Target, an RNA-binding S4 domain-containing protein from Alphaproteobacteria: MRLDKWLWHARFFKTRSLATRYIEKSRCRIDGRVVDKAHATVAPGMVLTFALGPKVRVVRVVALGERRGPAPEARSLYEEIEPR

Starting nanobody, numbered sequentially along the chain: QVQLVESGGGLVQAGGSLRLACIASGRTSSLEAMAWFRQAPGKEREFVAAILLSYGVTYYGESVKGRFTISRDNAKNTVYLQMNRLKPEDTAVYFCAADRNFLANLHDESSYDFWGQGTQVTVSS

Folding the sequences together gives this model.
């Protein structure tokens, strides 16, 4: 699945266009590699690192989702990794 | 600013194990990641493993995945590389590296600002 679509499915961005612009202007990492293309491939098991406002998000992809569903469904698409 | 000191290198027979350590000192609180790279004679430096210091997330080069484990002890500012099922192809100088640059490419040696002197690992047949 495209990175911009997945970020939108998971509700990290309100619109797909916002996700696209973020990826192209800011660095995201997929499995430790920096990506700046909105069409970069996301798959279950991959670890994403990105900044949302002042907070760094580190998430493991659990599922791709068939749609951009309500917030509980979106939360099931990933596992948050917290600092420790 | 940040100094890295590796230890634990040596000679080991194929199939054996070795544990490397890298101790960071200085202004370590700003480090995002630490990593191991290796360089065999006549070859370019190759990514081995990296760890996000705050999160504990690990990344591995394809040639070592499943055999090597990177780990951290943040209280000691130390990162370890446990190397199991060693092969002659693992023979190289192993370098510790550290990165302050947020969201840098962890597989790329140019992303790391600080480097140790290196420690020799030799795997005999």
């Amino acid at each position: 699945m495209r990175l911009d679509k997945w970020l939108w499915h998971a509700r990290f961005f309100k619109t797909r266009s916002l996700a696209t612009r973020y990826i192209e202007k800011s660095r995201c990492r997929i499995d430790g590699r920096v990506v700046d293309k909105a069409h970069a491939t996301v798959a279950p098991g991959m670890v994403l690192t990105f900044a949302l406002g002042p907070k760094v998000r580190v998430v493991r992809v659990v599922a791709l989702g068939e749609r951009r569903g309500p917030a509980p469904e979106a939360r099931s698409l990933y596992e948050e990794i917290e600092p420790r | 600013q940040v100094q890295l000191v590796e230890s634990g290198g040596g000679l080991v027979q194929a199939g054996g194990s070795l544990r490397l350590a890298c101790i960071a000192s200085g202004r370590t609180s700003s480090l995002e990641a630490m990593a191991w790279f290796r360089q065999a004679p006549g070859k370019e430096r190759e990514f081995v493993a990296a760890i996000l210091l705050s999160y504990g997330v690990t990344y591995y080069g394809e040639s070592v995945k499943g055999r090597f484990t990177i780990s951290r002890d943040n209280a000691k500012n130390t990162v370890y590389l446990q190397m199991n099922r060693l092969k002659p192809e693992d023979t190289a100088v192993y370098f510790c590296a550290a990165d302050r640059n947020f969201l840098a490419n962890l597989h790329d040696e140019s992303s790391y600002d600080f480097w140790g002197q290196g420690t020799q690992v030799t795997v005999s047949s």

All structures and binding effects here were computed, not measured.

## Round 1

The binder substitutions Y55F, V57L and N105D lowered predicted affinity. In CDR2, F55 kept the tyrosine's contacts with target V58, I81, E82 and P83, while L57 held target I81 but lost V47. In CDR3, D105 added contact with target R33 and a hydrogen bond to the V34 backbone. The lost V47 contact may have mattered, but no substitution was tested alone. The starting design remained the template.

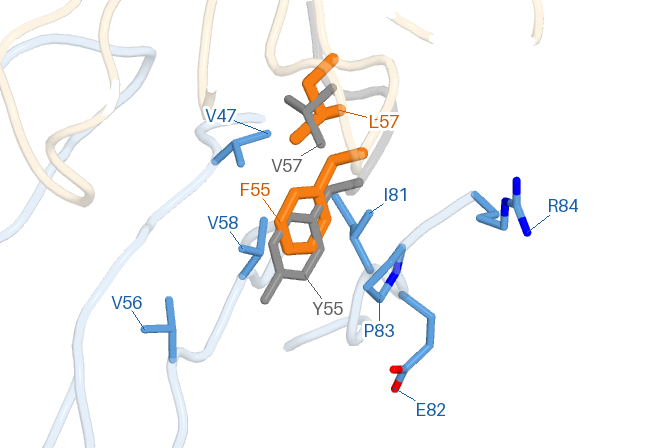
Y55F and V57L near target V47, V58, I81 and P83, with old side chains gray, new ones orange and target residues blue. These views use one predicted model apiece and draw its polar contacts as dashes; the text follows the consensus of the predictions, so the two can differ.

## Round 2

Following Y55R and N105Q, the target was predicted to be bound far worse than by the template. No reliable binding pose emerged. Binder Y55 had rested on a largely nonpolar target patch around V58, I81 and P83, probably a poor setting for charged arginine, although Q105 may have contributed.

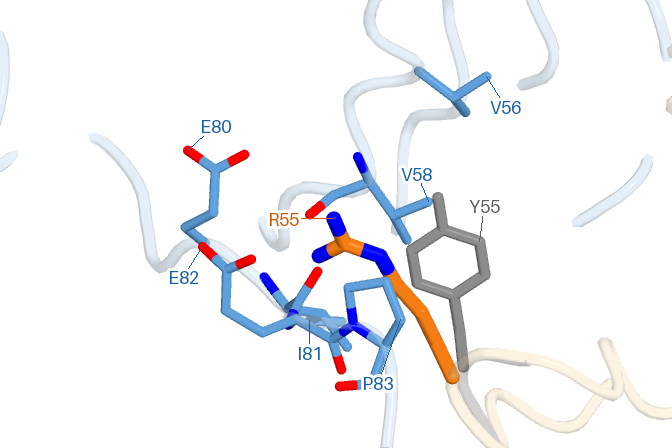
Y55R laid onto the earlier pose, near target V58, I81 and P83.

## Round 3

The S54K, N105D and H107Y variant was expected to be about as able to bind as the template, which stayed in place. Binder K54 kept the backbone hydrogen bond to target R84, and D105 formed a salt bridge with target R33. Y107 still lay against target G32 and R33 but lost the histidine's hydrogen bonds to D31 and R33. Gains and losses may have cancelled.

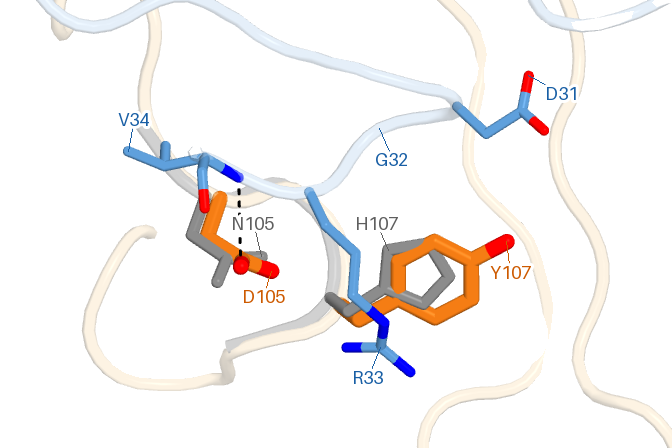
H107Y and N105D beside target D31, G32, R33 and V34.

## Round 4

Predicted binding strength with Y55E and Y59W was far below the template's. The complex could not be modelled with confidence. Glutamate brought a negative charge to the nonpolar patch, near target E82, while tryptophan may have been too large where binder Y59 had met target D31 and G32.

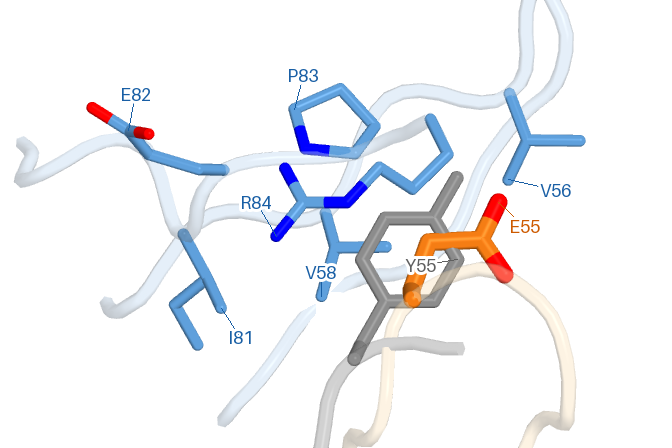
Y55E near target V58, I81, E82 and P83.

## Round 5

Y59S, L103S and L106A sharply reduced predicted affinity, leaving no dependable pose. Binder L103 had lain against target R29 and T49, and L106 against R29 and G32. Shortening both leucines along with Y59 probably removed too much interface surface.

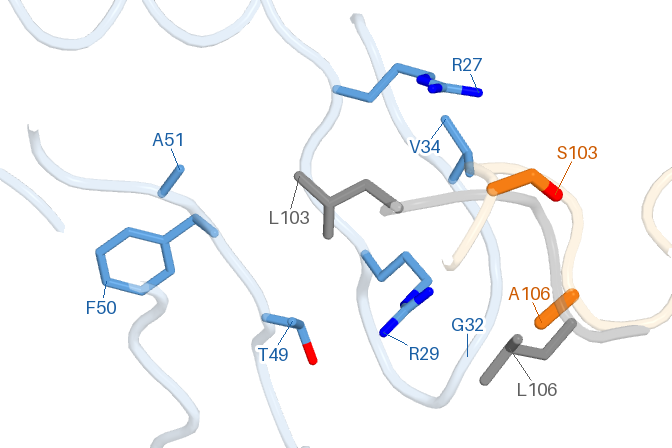
L103S and L106A laid onto the earlier pose, near target R27, R29, G32 and T49.

## Round 6

After L52I, Y55G and V57I, modelled binding was much worse than the template's. The binder's placement became uncertain. The isoleucines were conservative changes, so the likelier cause was glycine, which removed the ring covering target V58, I81 and P83 and could loosen CDR2.

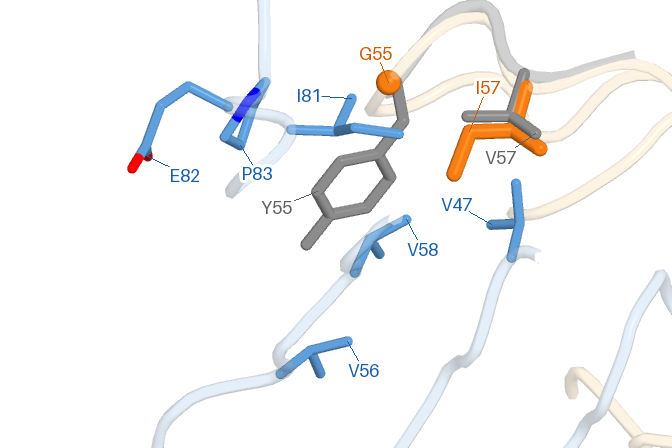
Y55G and V57I laid onto the earlier pose, near target V47, V58 and I81.

## Round 7

The Y55F, N105D and H107Y variant was predicted to be better able to bind and became the template. Binder F55 kept the tyrosine's contacts and also reached target V56, consistent with a nonpolar ring suiting this patch. D105 touched target R33 and hydrogen-bonded to the V34 backbone, while Y107 lay against G32 and R33 without the histidine's hydrogen bonds. Each substitution had appeared earlier without a net gain, so the combination seemed to matter.

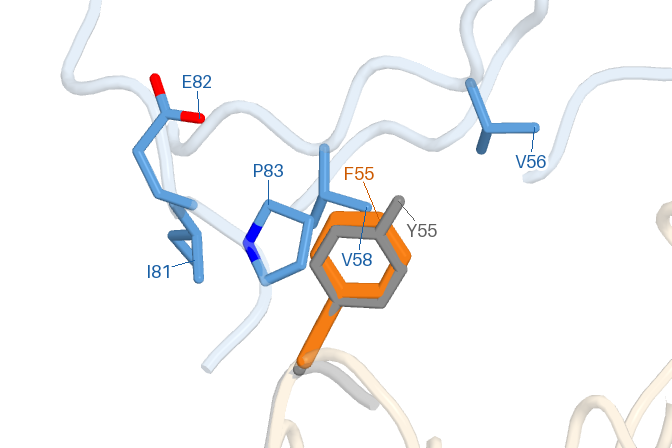
Y55F near target V56, V58, I81, E82 and P83.

## Round 8

Computed binding strength with F55D and D105F fell far below the new template's. No convincing pose was found. Aspartate put a charge on the nonpolar patch, while phenylalanine at binder position 105 could not reproduce the side-chain hydrogen bonding available to aspartate near target R33 and V34.

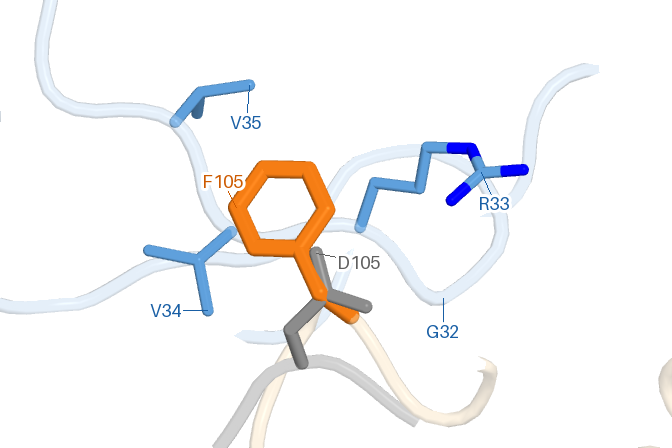
D105F laid onto the earlier pose, near target R33 and V34.

## Round 9

F55S and L106I greatly lowered predicted affinity. The interface could not be placed reliably. Serine was probably too small and polar to replace the ring, and isoleucine's branching near the main chain may have disturbed the backbone hydrogen bond between binder residue 106 and target G32.

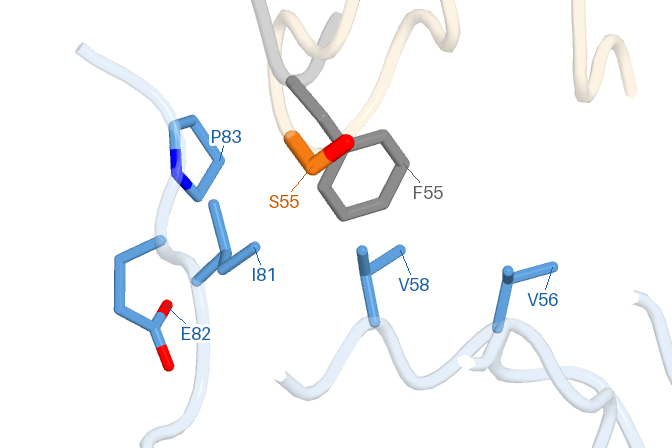
F55S near target V56, V58, I81 and P83.

## Round 10

Following V57L and F102P, the target was expected to be bound better, and both were carried forward. Binder L57 touched target I81, as valine had. P102 kept target V56, lost A51, and shifted its backbone hydrogen bond from R27 to R29. Binder framework residues R72 and K76 gained hydrogen bonds to the target R84 backbone, while binder E32 lost its salt bridge with target R29. Proline may have stiffened CDR3 in a favorable shape, though its effect was not isolated.

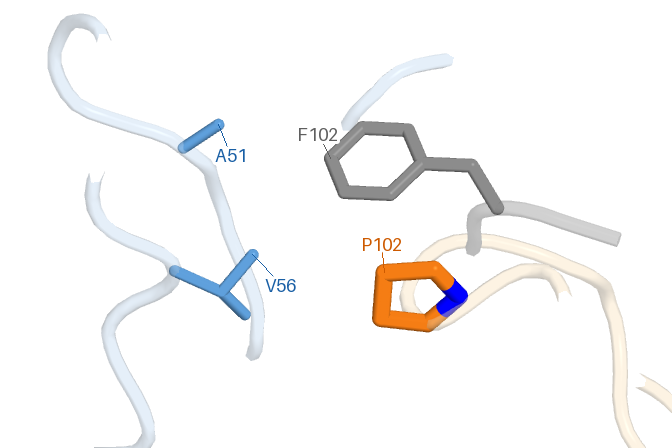
F102P beside target A51 and V56.

## Round 11

The G56D and A104W variant was predicted to be far less able to bind. Its pose was unresolved. Binder G56 had only grazed target R84, and A104 had hydrogen-bonded through its backbone to target R29. Larger side chains may have crowded either site.

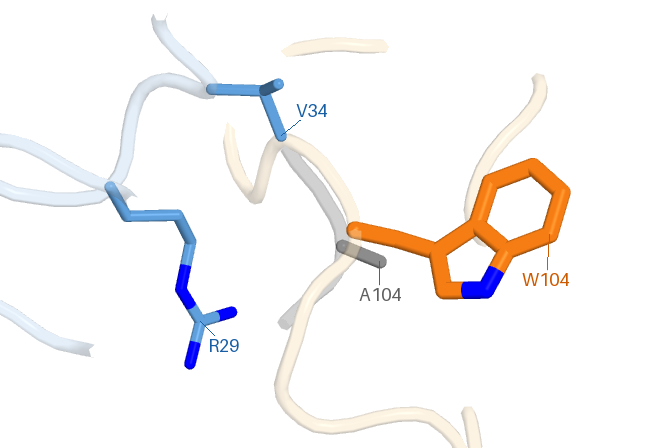
A104W near target R29 and V34.

## Round 12

Modelled binding strength with S54E and L106W was much lower than the template's. No trustworthy complex resulted. Since binder position 54 had accepted lysine, length alone seemed an unlikely cause. Glutamate's charge may have hurt, or tryptophan may have overfilled the space by target R29 and G32.

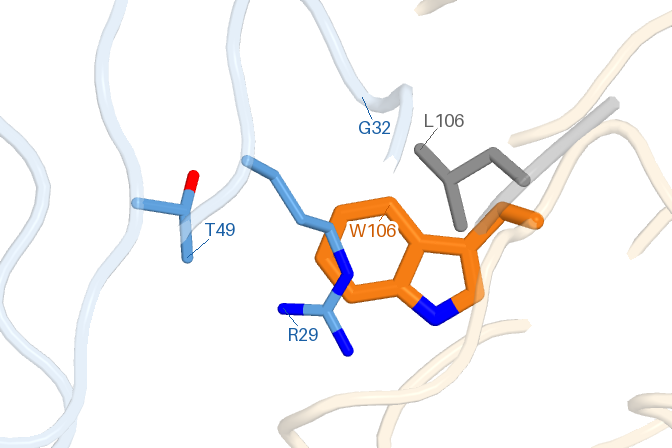
L106W near target R29, G32 and T49.

## Round 13

P102S and Y107N cut predicted affinity substantially. Binder S102 lost the backbone hydrogen bond to target R29 and only brushed V56, while N107 kept target R33 but lost G32. The salt bridge from binder E32 to target R29 returned, evidently without making up for the weaker CDR3 contacts.

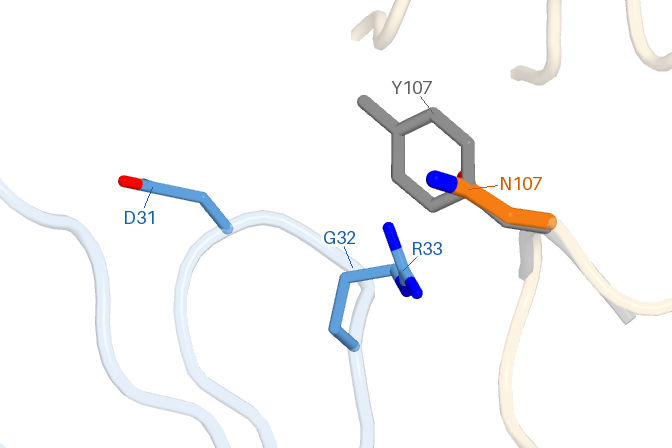
Y107N near target D31, G32 and R33.

## Round 14

With L57Y and D99G, the target was predicted to be bound better, and this variant became the template. Binder Y57 kept target I81, reached V47 and hydrogen-bonded to R60, while F55 regained contact with target V56. Tyrosine seemed well suited to a nonpolar surface with a polar rim. Binder position 99 made no lasting target contact before or after, so any contribution from it was probably indirect.

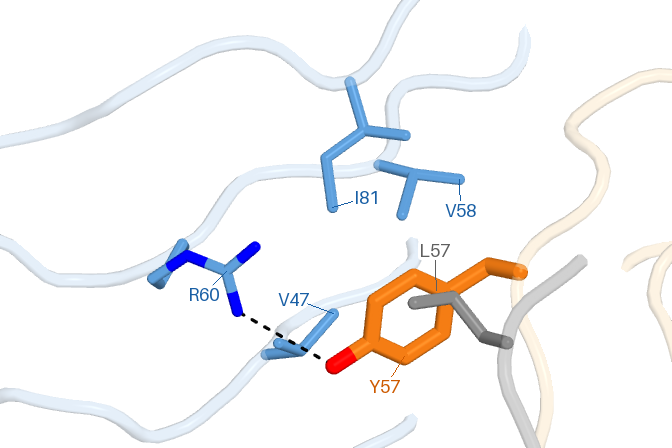
L57Y near target V47, R60 and I81.

## Round 15

The L52M, F55Y and Y57T variant was expected to be less able to bind. Binder M52 made firmer contact with target R29, but Y55 lost target V56, and T57 kept only I81, giving up V47 and the R60 hydrogen bond. Those losses probably outweighed the gain.

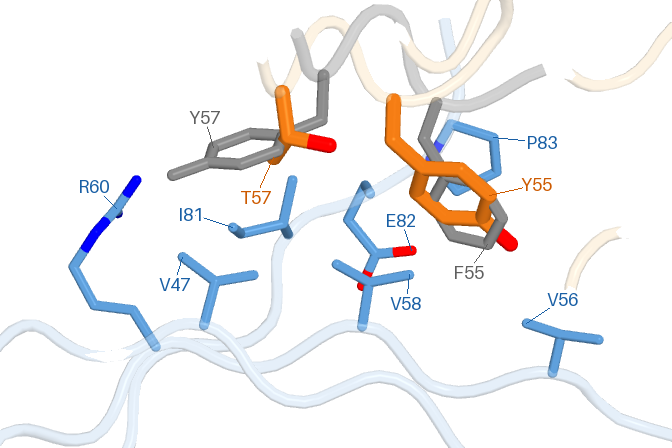
F55Y and Y57T near target V47, V56, R60 and I81.

## Round 16

Predicted binding strength with S54T, A104M and Y107V was far below the template's. The binder settled in a different pose. Its T54 hydrogen-bonded to target R29 instead of R84, M104 paired with the target V56 backbone instead of R29, and V107 left target G32 and R33 to graze P54. Added bulk at 104 or the lost ring at 107 may have driven the shift.

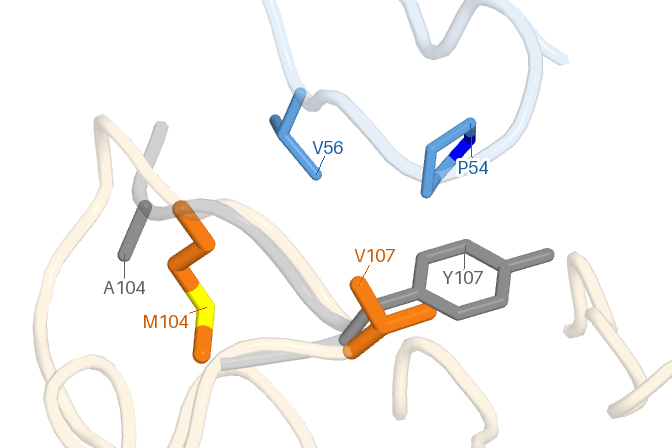
A104M and Y107V near target P54 and V56, with the old binder laid onto the new pose.

## Round 17

L52W, F55I and D105E steeply lowered predicted affinity. No pose could be assigned with confidence. Isoleucine was nonpolar but may have lacked the ring's reach from target V56 to P83. Tryptophan could also have crowded target R29, and the longer glutamate could have missed the V34 backbone.

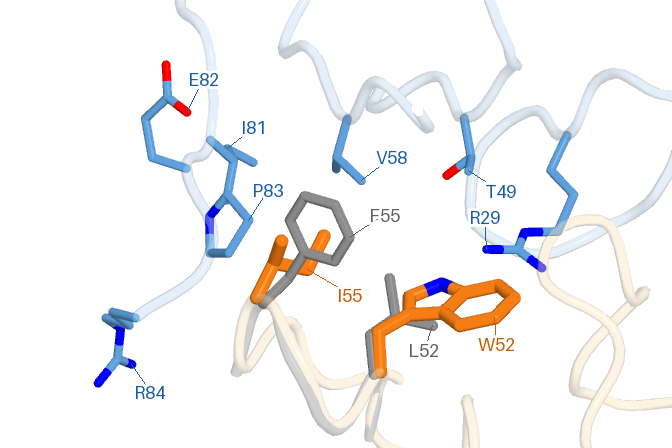
F55I and L52W laid onto the earlier pose, near target R29, V58, I81 and P83.

## Round 18

Following Y57F, Y59G and A104G, modelled binding was worse than the template's. Binder F57 kept target V47 but lost I81 and the R60 hydrogen bond, moving toward D31 and G32, which G59 no longer touched. Binder G104 retained the backbone hydrogen bond to target R29, and L52 gained contact there. Losing the tyrosines' interactions was the likelier cost.

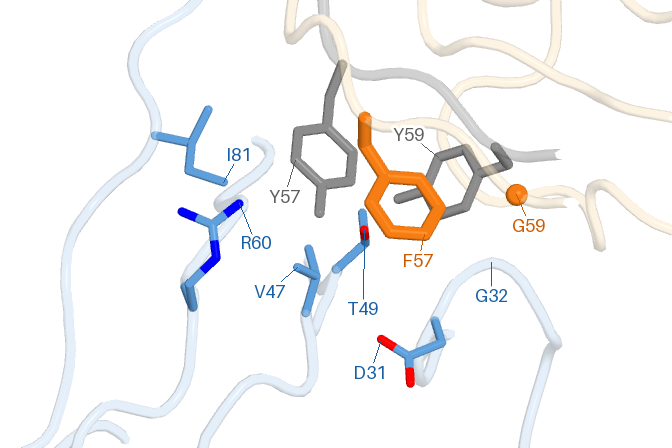
Y57F and Y59G near target D31, G32, V47, R60 and I81.

## Round 19

The S54T and L103W variant was predicted to be much less able to bind. Binder T54 kept its backbone hydrogen bond to target R84 and added P83. W103 kept target R27 and F50 but traded T49 for A51 and V56, while binder P102 lost V56. Tryptophan may have displaced its neighbor, although these contacts did not fully explain so large a drop.

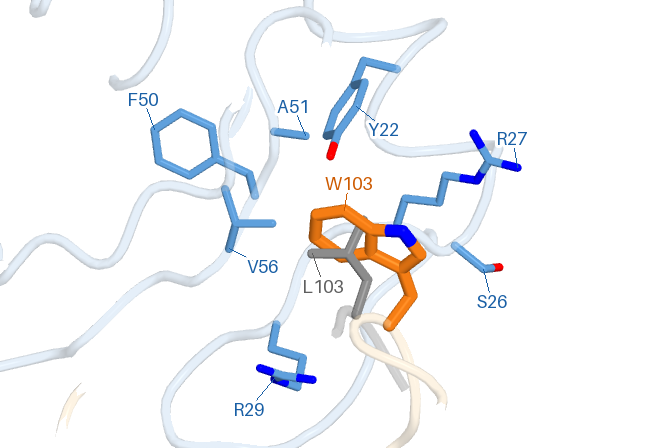
L103W near target R27, F50, A51 and V56.

## What the predictions favored

The best design came from round 14 and carried Y55F, V57Y, D99G, F102P, N105D and H107Y. Its interface was modelled confidently, and its predicted binding was far better than the starting design's.

Final sequence: QVQLVESGGGLVQAGGSLRLACIASGRTSSLEAMAWFRQAPGKEREFVAAILLSFGYTYYGESVKGRFTISRDNAKNTVYLQMNRLKPEDTAVYFCAAGRNPLADLYDESSYDFWGQGTQVTVSS

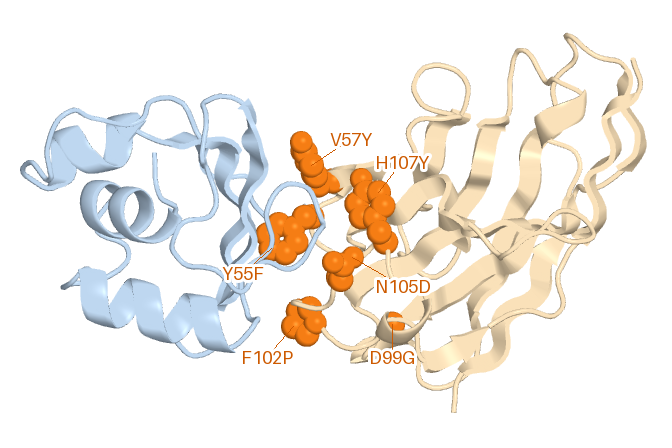
The final complex, with the target pale blue, the binder pale orange and side chains differing from the start as orange spheres.

In CDR2, the predictions favored aromatic rings: phenylalanine at 55 over the target's V56, V58, I81 and P83 patch, tyrosine at 57 spanning V47, I81 and R60, and tyrosine at 59 against D31 and G32. Binder S54, R72 and K76 held the backbone of the target's terminal R84.

In CDR3, they favored a close fit to target R27 through V34 and the neighboring strands. That meant proline at 102 and a small residue at 104, both bonding to R29 through their backbones, leucines at 103 and 106, aspartate at 105 beside R33 and V34, and tyrosine at 107 over G32 and R33.

Because substitutions always came in groups, these preferences remained inferences. The predictions argued against a nonaromatic residue at binder position 55, especially a charged or small one, against bulky replacements at 103, 104 and 106, and against small replacements for the tyrosines at 57, 59 and 107.